The target is a FIMAH domain-containing protein from Bacillaceae: MKVLVEDFEEAGEFTSDNAAHSLNMHLTAVERFENQEAAEKVINHMNSFKLLLDQQKDNELISENAYETLQSASDILIDQWE

The starting nanobody, numbered sequentially along the chain: DVQLQASGGGSVQAGGSLRLSCVASQNISTFFTLGWYRQVPGSQRERVALIPNRNINYAGSVEGRFTISRDNAKNSIYLQMNNLKPEDSAVYYCRALSLREYWGQGTQVTVSS

Predicted structure:
Amino acid sequence: MKVLVEDFEEAGEFTSDNAAHSLNMHLTAVERFENQEAAEKVINHMNSFKLLLDQQKDNELISENAYETLQSASDILIDQWE
Amino acid sequence: DVQLQASGGGSVQAGGSLRLSCVASQNISTFFTLGWYRQVPGSQRERVALIPNRNINYAGSVEGRFTISRDNAKNSIYLQMNNLKPEDSAVYYCRALSLREYWGQGTQVTVSS
């Protein structure tokens, strides 16, 4: 997930460095829970990540292309842990 | 496991053209990003061209000269390199990204003056 955010940041799909950074900070916490095999926390924090994506889209901080791709990737990751 | 096979490198004189190919062992429509990177010995890999889902992005130094494309039916991505310069000499790597990152073994491009 973090490498995917970095690809979109490198491609200029965020309007500010803070937008991409906020997503990666959240995903750092998710990676910690993945390493602990804490499935409920992974799912809960990924659902919070999806809400953050909605907020960034609503505030025009993220492109439609990056938003849709990160939402799809989030759904796939959640499905792997359910 | 996903395997990426890069090919099409070689030697060419400045101003020439080469086309790189990368064949994936699975359907490339399942990846979130596809791209080409290059590396000169002693330096880090650098982005050349990236397909972040539906968009295309190029490094500034290659824009207008290089074209990335994909063929989902052949599970392949391509890099058309025109008007090659000696500074384009490098090992070129294809990369595919899902929730995991996959790299090809690389193909050498050498541009002589």
């Amino acid at each position: 997930m973090k490498v995917l955010v970095e690809d979109f940041e490198e491609a200029g799909e965020f309007t500010s460095d803070n937008a991409a950074h906020s997503l990666n900070m959240h995903l750092t916490a998710v990676e910690r829970f993945e390493n602990q095999e804490a499935a409920e926390k992974v799912i809960n924090h990924m659902n919070s990540f999806k809400l953050l994506l909605d907020q960034q889209k609503d505030n025009e901080l993220i492109s439609e292309n990056a938003y849709e791709t990160l939402q799809s990737a989030s759904d796939i990751l959640i499905d792997q842990w359910e | 496991d996903v395997q990426l096979q890069a090919s099409g490198g070689g030697s060419v004189q400045a101003g020439g053209s080469l086309r790189l190919s990368c064949v994936a062992s699975q359907n490339i429509s399942t990846f979130f990003t596809l791209g080409w990177y290059r590396q000169v010995p002693g330096s880090q890999r650098e982005r050349v061209a990236l397909i972040p889902n539906r968009n295309i992005n190029y490094a500034g130094s290659v824009e207008g000269r290089f074209t990335i494309s994909r063929d989902n039916a052949k599970n392949s991505i391509y890099l058309q390199m025109n008007n090659l310069k000696p500074e384009d000499s490098a090992v070129y790597y294809c990369r595919a990204l899902s929730l995991r990152e996959y790299w090809g073994q690389g193909t050498q491009v050498t541009v002589s003056s």

All structures and changes in binding here were computed, not measured.

The first design put asparagine in place of Phe32 in the binder's CDR1, a large impairment to predicted binding. The phenyl ring had rested against target Leu4, Thr69, Ala73 and Ile76, whereas the variant could not be placed reliably on the target. A small polar amide was presumably a poor cover for that mostly hydrophobic patch.

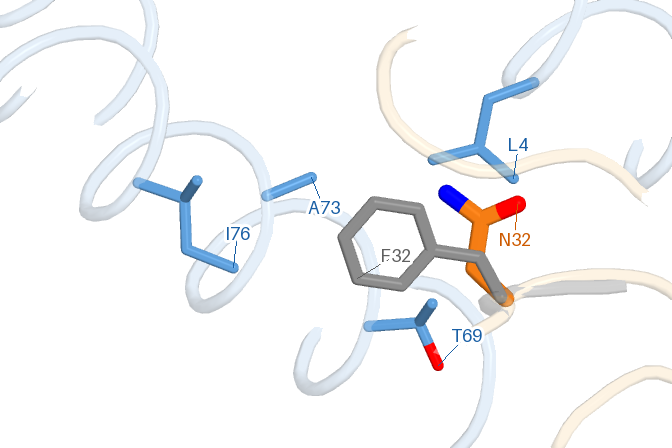
Asparagine (new side chain, orange) in place of Phe32 (old, gray), laid onto the parent's pose, with target Leu4, Thr69, Ala73 and Ile76 in blue. Here and below, any dashes link polar atoms that lie close in one sampled model; the text counts only contacts that most of the models share.

Relative to the parent, still the starting sequence, the design with tyrosine in place of Phe32 was predicted to bind worse. It gave no dependable binding geometry either. The ring survived, so my guess is that the added hydroxyl was costly to bury.

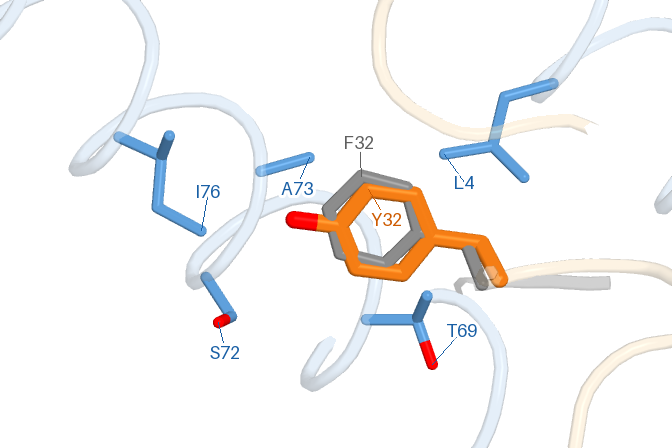
Tyrosine in place of Phe32, with target Leu4, Thr69, Ala73 and Ile76.

Isoleucine in place of Pro52 in CDR2 was predicted to make the binder more potent, and this design became the parent. Like proline, the new residue lay against target Phe8 and hydrogen bonded through its backbone to target Asn65. Binder Asn53 stopped packing against target Thr69, and binder Arg54 lost its backbone bond to Asn65, so the contacts did not explain the gain.

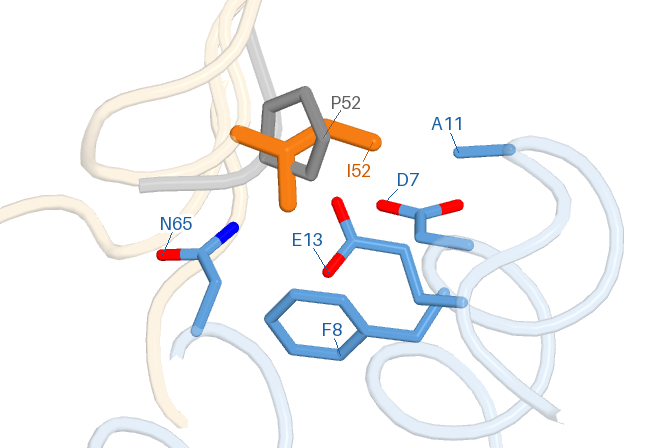
Isoleucine in place of Pro52, with target Asp7, Phe8, Ala11 and Asn65.

The design with tryptophan in place of Leu50 in CDR2 was a weaker predicted binder than the parent. Leucine had sat against target Asp7, but the indole only grazed Asp7, Glu10 and Ala11. Binder Ile52 gained packing on Asp7 while Thr33 lost it, and binder Asn57 left Ala11. The ring may have been too bulky to settle there.

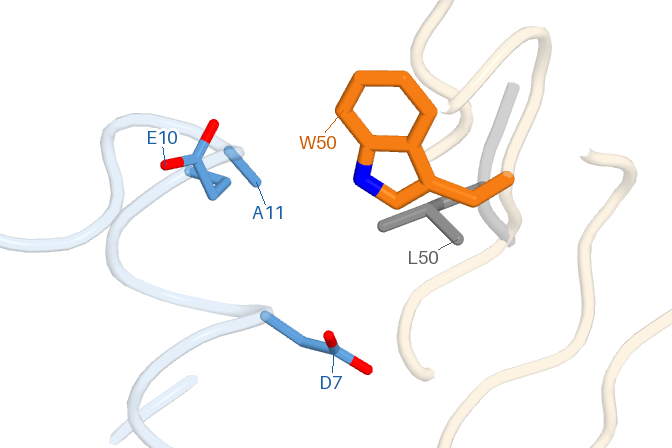
Tryptophan in place of Leu50, with target Asp7, Glu10 and Ala11.

With leucine in place of Asn53 in CDR2, the binder was expected to hold the target more loosely. Hydrogen bonds to target Asn65 and Thr69 gave way to glancing contact. Binder Ile52 also lost its backbone bond to Asn65, and Arg54 its salt bridge to target Glu68, suggesting that leucine disturbed the surrounding loop.

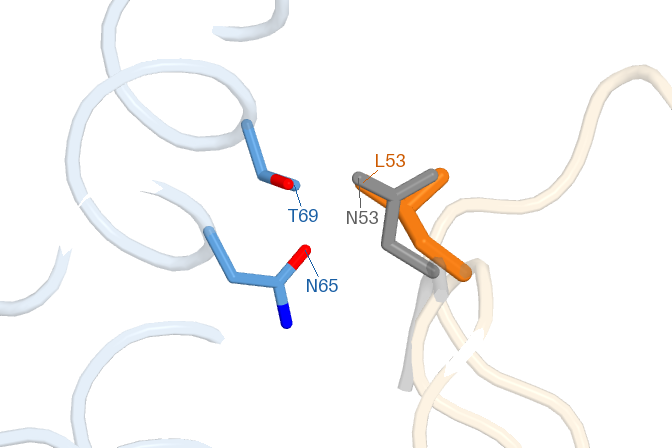
Leucine in place of Asn53, with target Asn65 and Thr69.

Methionine in place of Leu97 in the binder's CDR3 weakened modelled binding. Leucine had covered target Val3 and Leu4, and methionine kept only Val3. Both side chains are hydrophobic, so the difference probably came down to shape.

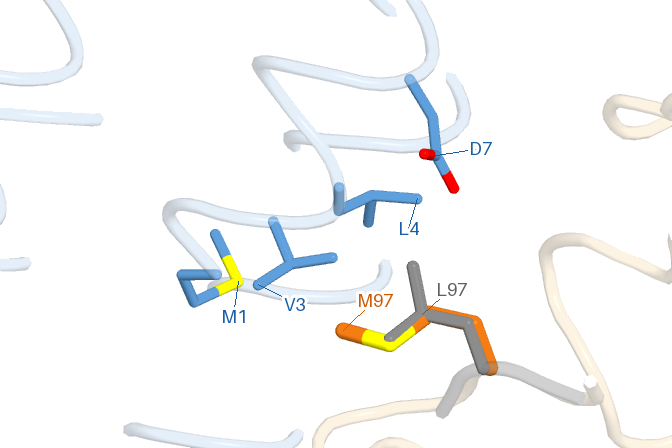
Methionine in place of Leu97, with target Met1, Val3, Leu4 and Asp7.

Next came arginine in place of Thr33 in CDR1, a large predicted setback. Threonine had both touched and hydrogen bonded to target Asp7, and the variant yielded no trustworthy complex. Arginine can pair with aspartate, but binder Arg95 already did that job, and a second long cation may have crowded the site.

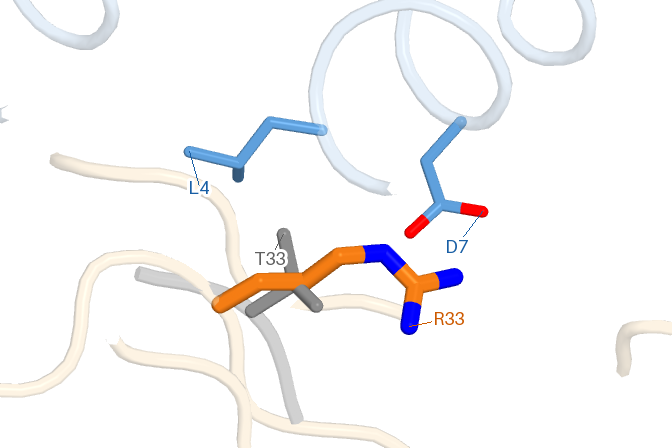
Arginine in place of Thr33, with target Leu4 and Asp7.

Compared with the parent, the design with glycine in place of Asn53 was computed to bind far better, and the change was carried forward alongside Ile52. Glycine gave up the hydrogen bonds to target Asn65 and Thr69 and made little contact itself. However, binder Ile52 now packed against target Asp7 and Ala11, and binder Arg54 recovered its backbone bond to Asn65. Glycine's small size or backbone freedom likely let its neighbours seat better.

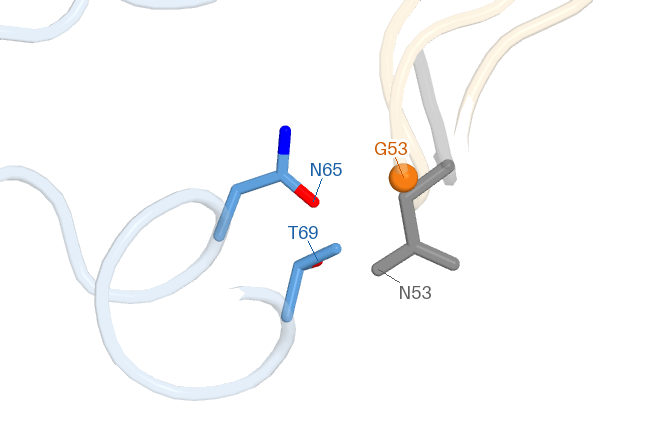
Glycine in place of Asn53, with target Asn65 and Thr69.

Asparagine in place of Leu50 was expected to render the binder more potent, and it joined Ile52 and Gly53 in the parent. Unlike leucine on target Asp7, it made no consistent contact. Binder Thr33 and Ile52 lost packing on target Asp7 and Ala11 respectively, and framework Arg47 lost its salt bridge to target Glu10. Those losses did not account for the improvement, though a small polar residue might suit the acidic surroundings.

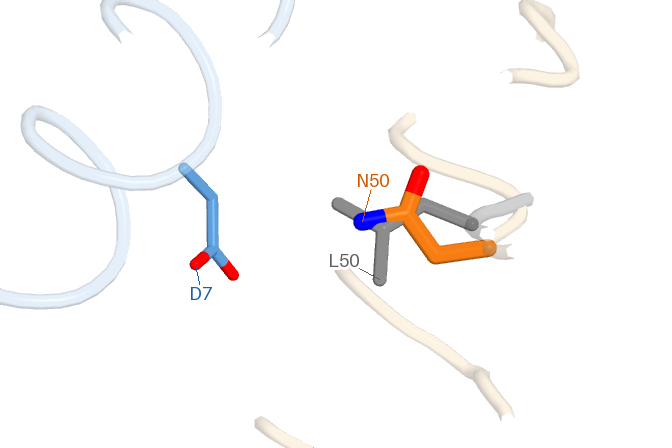
Asparagine in place of Leu50, with target Asp7.

Set against this parent, the design with leucine in place of Thr33 was computed to be a roughly equivalent binder and was not kept. It traded the hydrogen bond to target Asp7 for packing on the same residue, while binder Ile52 reached target Leu4. The added packing may have offset the lost bond.

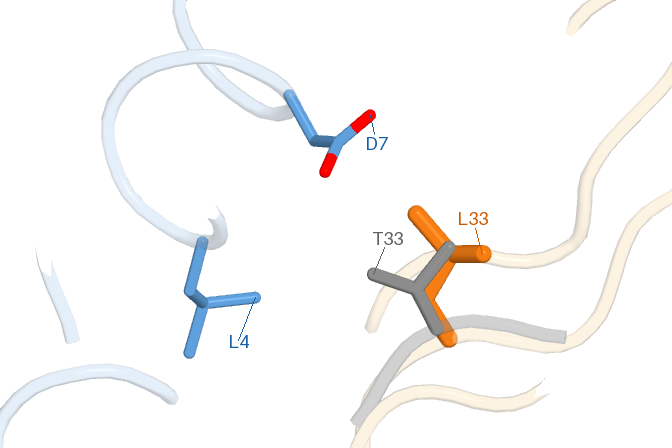
Leucine in place of Thr33, with target Leu4 and Asp7.

Once isoleucine stood in place of Leu99 in CDR3, the predicted grip was looser. The side chain kept target Ile76 and Leu77 but exchanged Met1 for Ala73, and binder Phe32 picked up target Ser72. Reaching Met1 may have been worth more than either new contact.

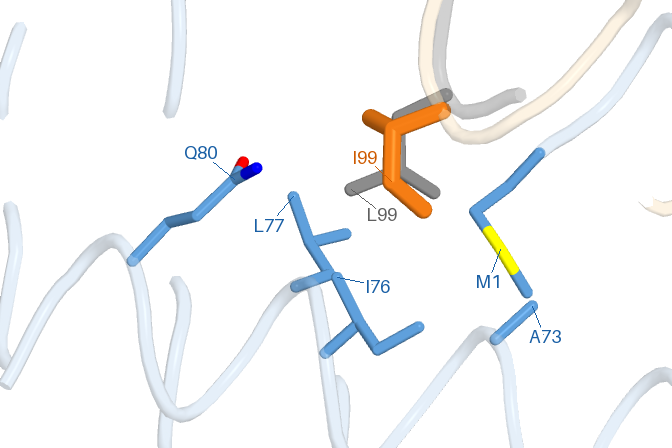
Isoleucine in place of Leu99, with target Met1, Ala73, Ile76 and Leu77.

Leucine in place of Gly53 greatly weakened computed binding. It packed against target Thr69, which glycine had only brushed, but binder Ile52 and Arg54 lost their backbone bonds to target Asn65, and binder Asn55 lost its packing there. The side chain seemed to prop the loop away from Asn65.

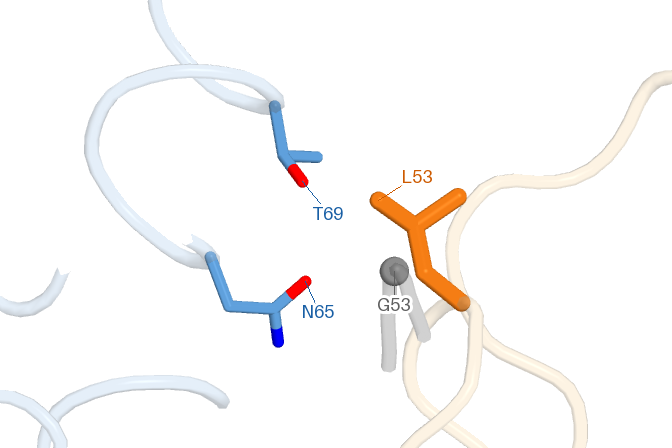
Leucine in place of Gly53, with target Asn65 and Thr69.

Tyrosine in place of Asn55 in CDR2 was a predicted impairment. The new side chain still lay against target Asn65, but the hydrogen bond to target Glu13 became simple packing, likely a poorer match for a carboxylate.

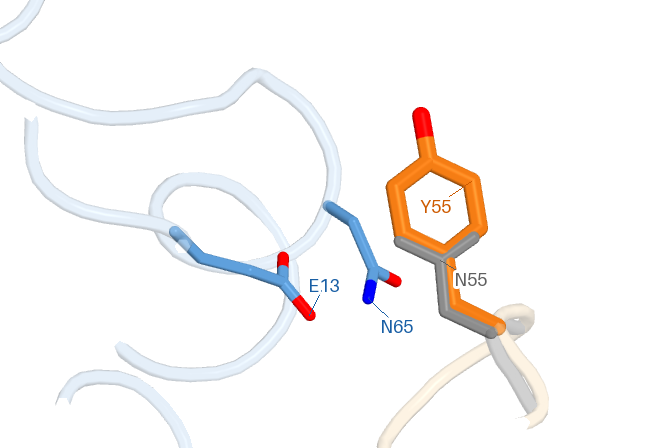
Tyrosine in place of Asn55, with target Glu13 and Asn65.

Relative to the parent, the design with tryptophan in place of Gly53 was predicted to bind far worse. Like leucine, the ring leaned on target Thr69 where glycine had made only faint contact. No neighbouring contacts disappeared this time, so contacts alone did not explain the drop. Crowding or backbone strain would fit the other results at this position.

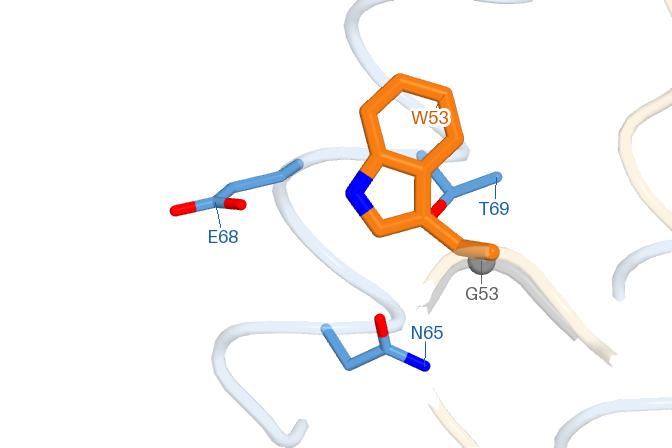
Tryptophan in place of Gly53, with target Asn65, Glu68 and Thr69.

Histidine in place of Phe32 was expected to leave the binder less potent than the parent. It retained contact with target Leu4, Thr69 and Ala73 but lost Ile76. As with asparagine and tyrosine, added polarity appeared to suit this patch poorly.

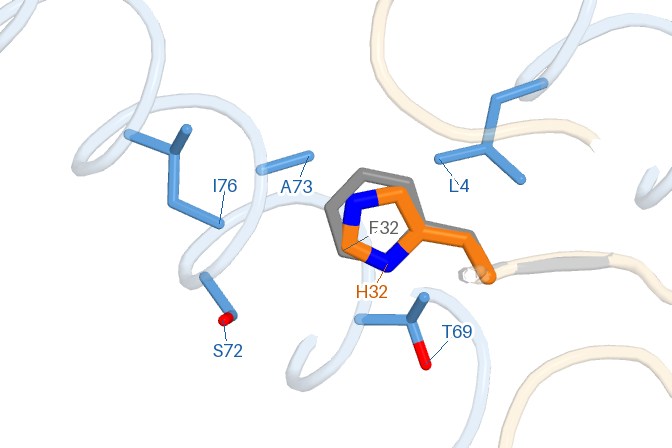
Histidine in place of Phe32, with target Leu4, Thr69, Ala73 and Ile76.

The design with tryptophan in place of Arg95 in CDR3 was predicted to be a far weaker binder. The salt bridge to target Asp7 vanished, and the neutral ring merely skimmed Val3 and Asp7. Binder Thr33 also lost its hydrogen bond to Asp7, and Asn55 its packing on target Asn65, so the charge pair probably anchored its surroundings.

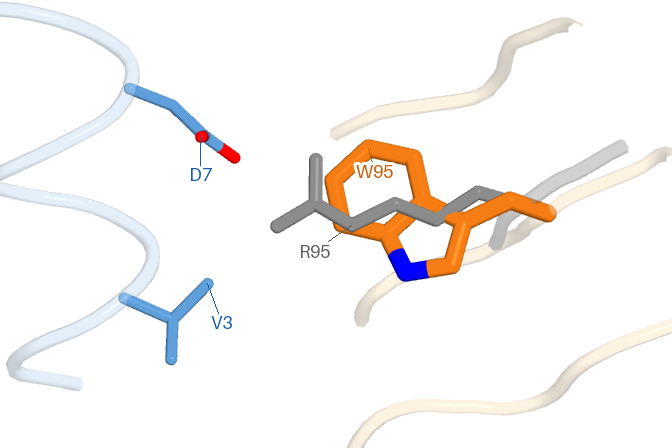
Tryptophan in place of Arg95, with target Val3 and Asp7.

With isoleucine in place of Leu97, the binder was expected to bind much more loosely. Packing against target Val3 and Leu4 faded to light contact, and binder Thr33 lost its bond to target Asp7. Binder Leu99 swapped target Ile76 for Ala73, while Phe32 gained target Ser72. Branching closer to the backbone may have shifted the fit.

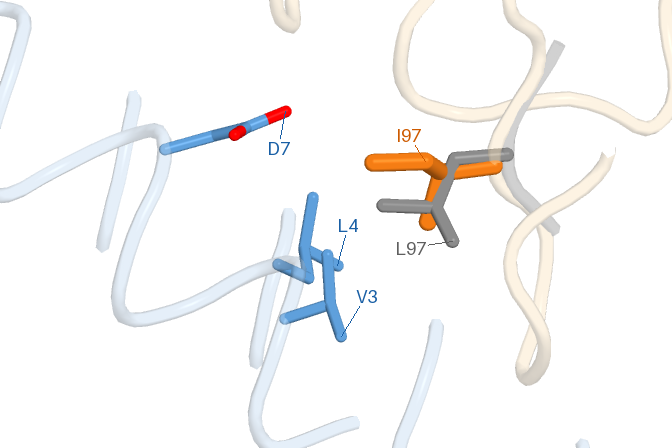
Isoleucine in place of Leu97, with target Val3, Leu4 and Asp7.

The best design carried Asn50, Ile52 and Gly53, gave a confidently modelled interface, and was predicted to bind far better than the start: DVQLQASGGGSVQAGGSLRLSCVASQNISTFFTLGWYRQVPGSQRERVANIIGRNINYAGSVEGRFTISRDNAKNSIYLQMNNLKPEDSAVYYCRALSLREYWGQGTQVTVSS

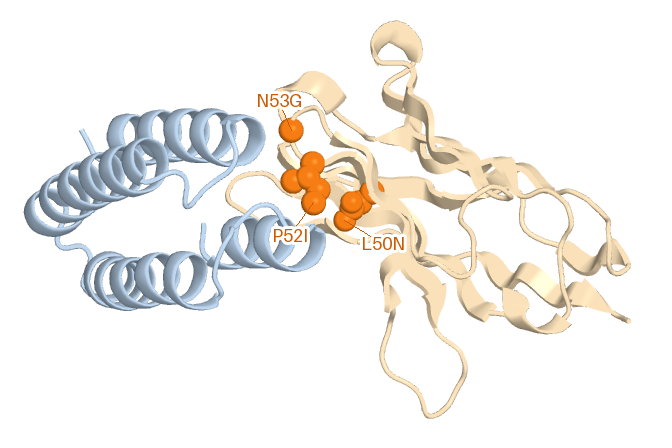
The final complex, with the target pale blue, the binder pale orange and the changed side chains as orange spheres.

For this target, the predictions favored precisely shaped hydrophobic side chains on the binder: Phe32 over target Leu4, Thr69, Ala73 and Ile76, Leu97 on target Val3 and Leu4, and Leu99 on target Met1, Ile76 and Leu77. They also favored polar partners for the target's acids, with binder Arg95 at Asp7 and Asn55 at Glu13. Binder Arg54 paired with target Glu68 but was never varied. Elsewhere in CDR2 the predictions preferred a small polar residue at 50, isoleucine at 52 and glycine at 53, with the backbone of 52 and 54 bonded to target Asn65. Binder position 33 accepted threonine or leucine. The predictions disfavored arginine at 33, polarity at 32, bulk at 50, 53 or 55, replacing the charge at 95 with a ring, and even the conservative substitutes tried for the two CDR3 leucines.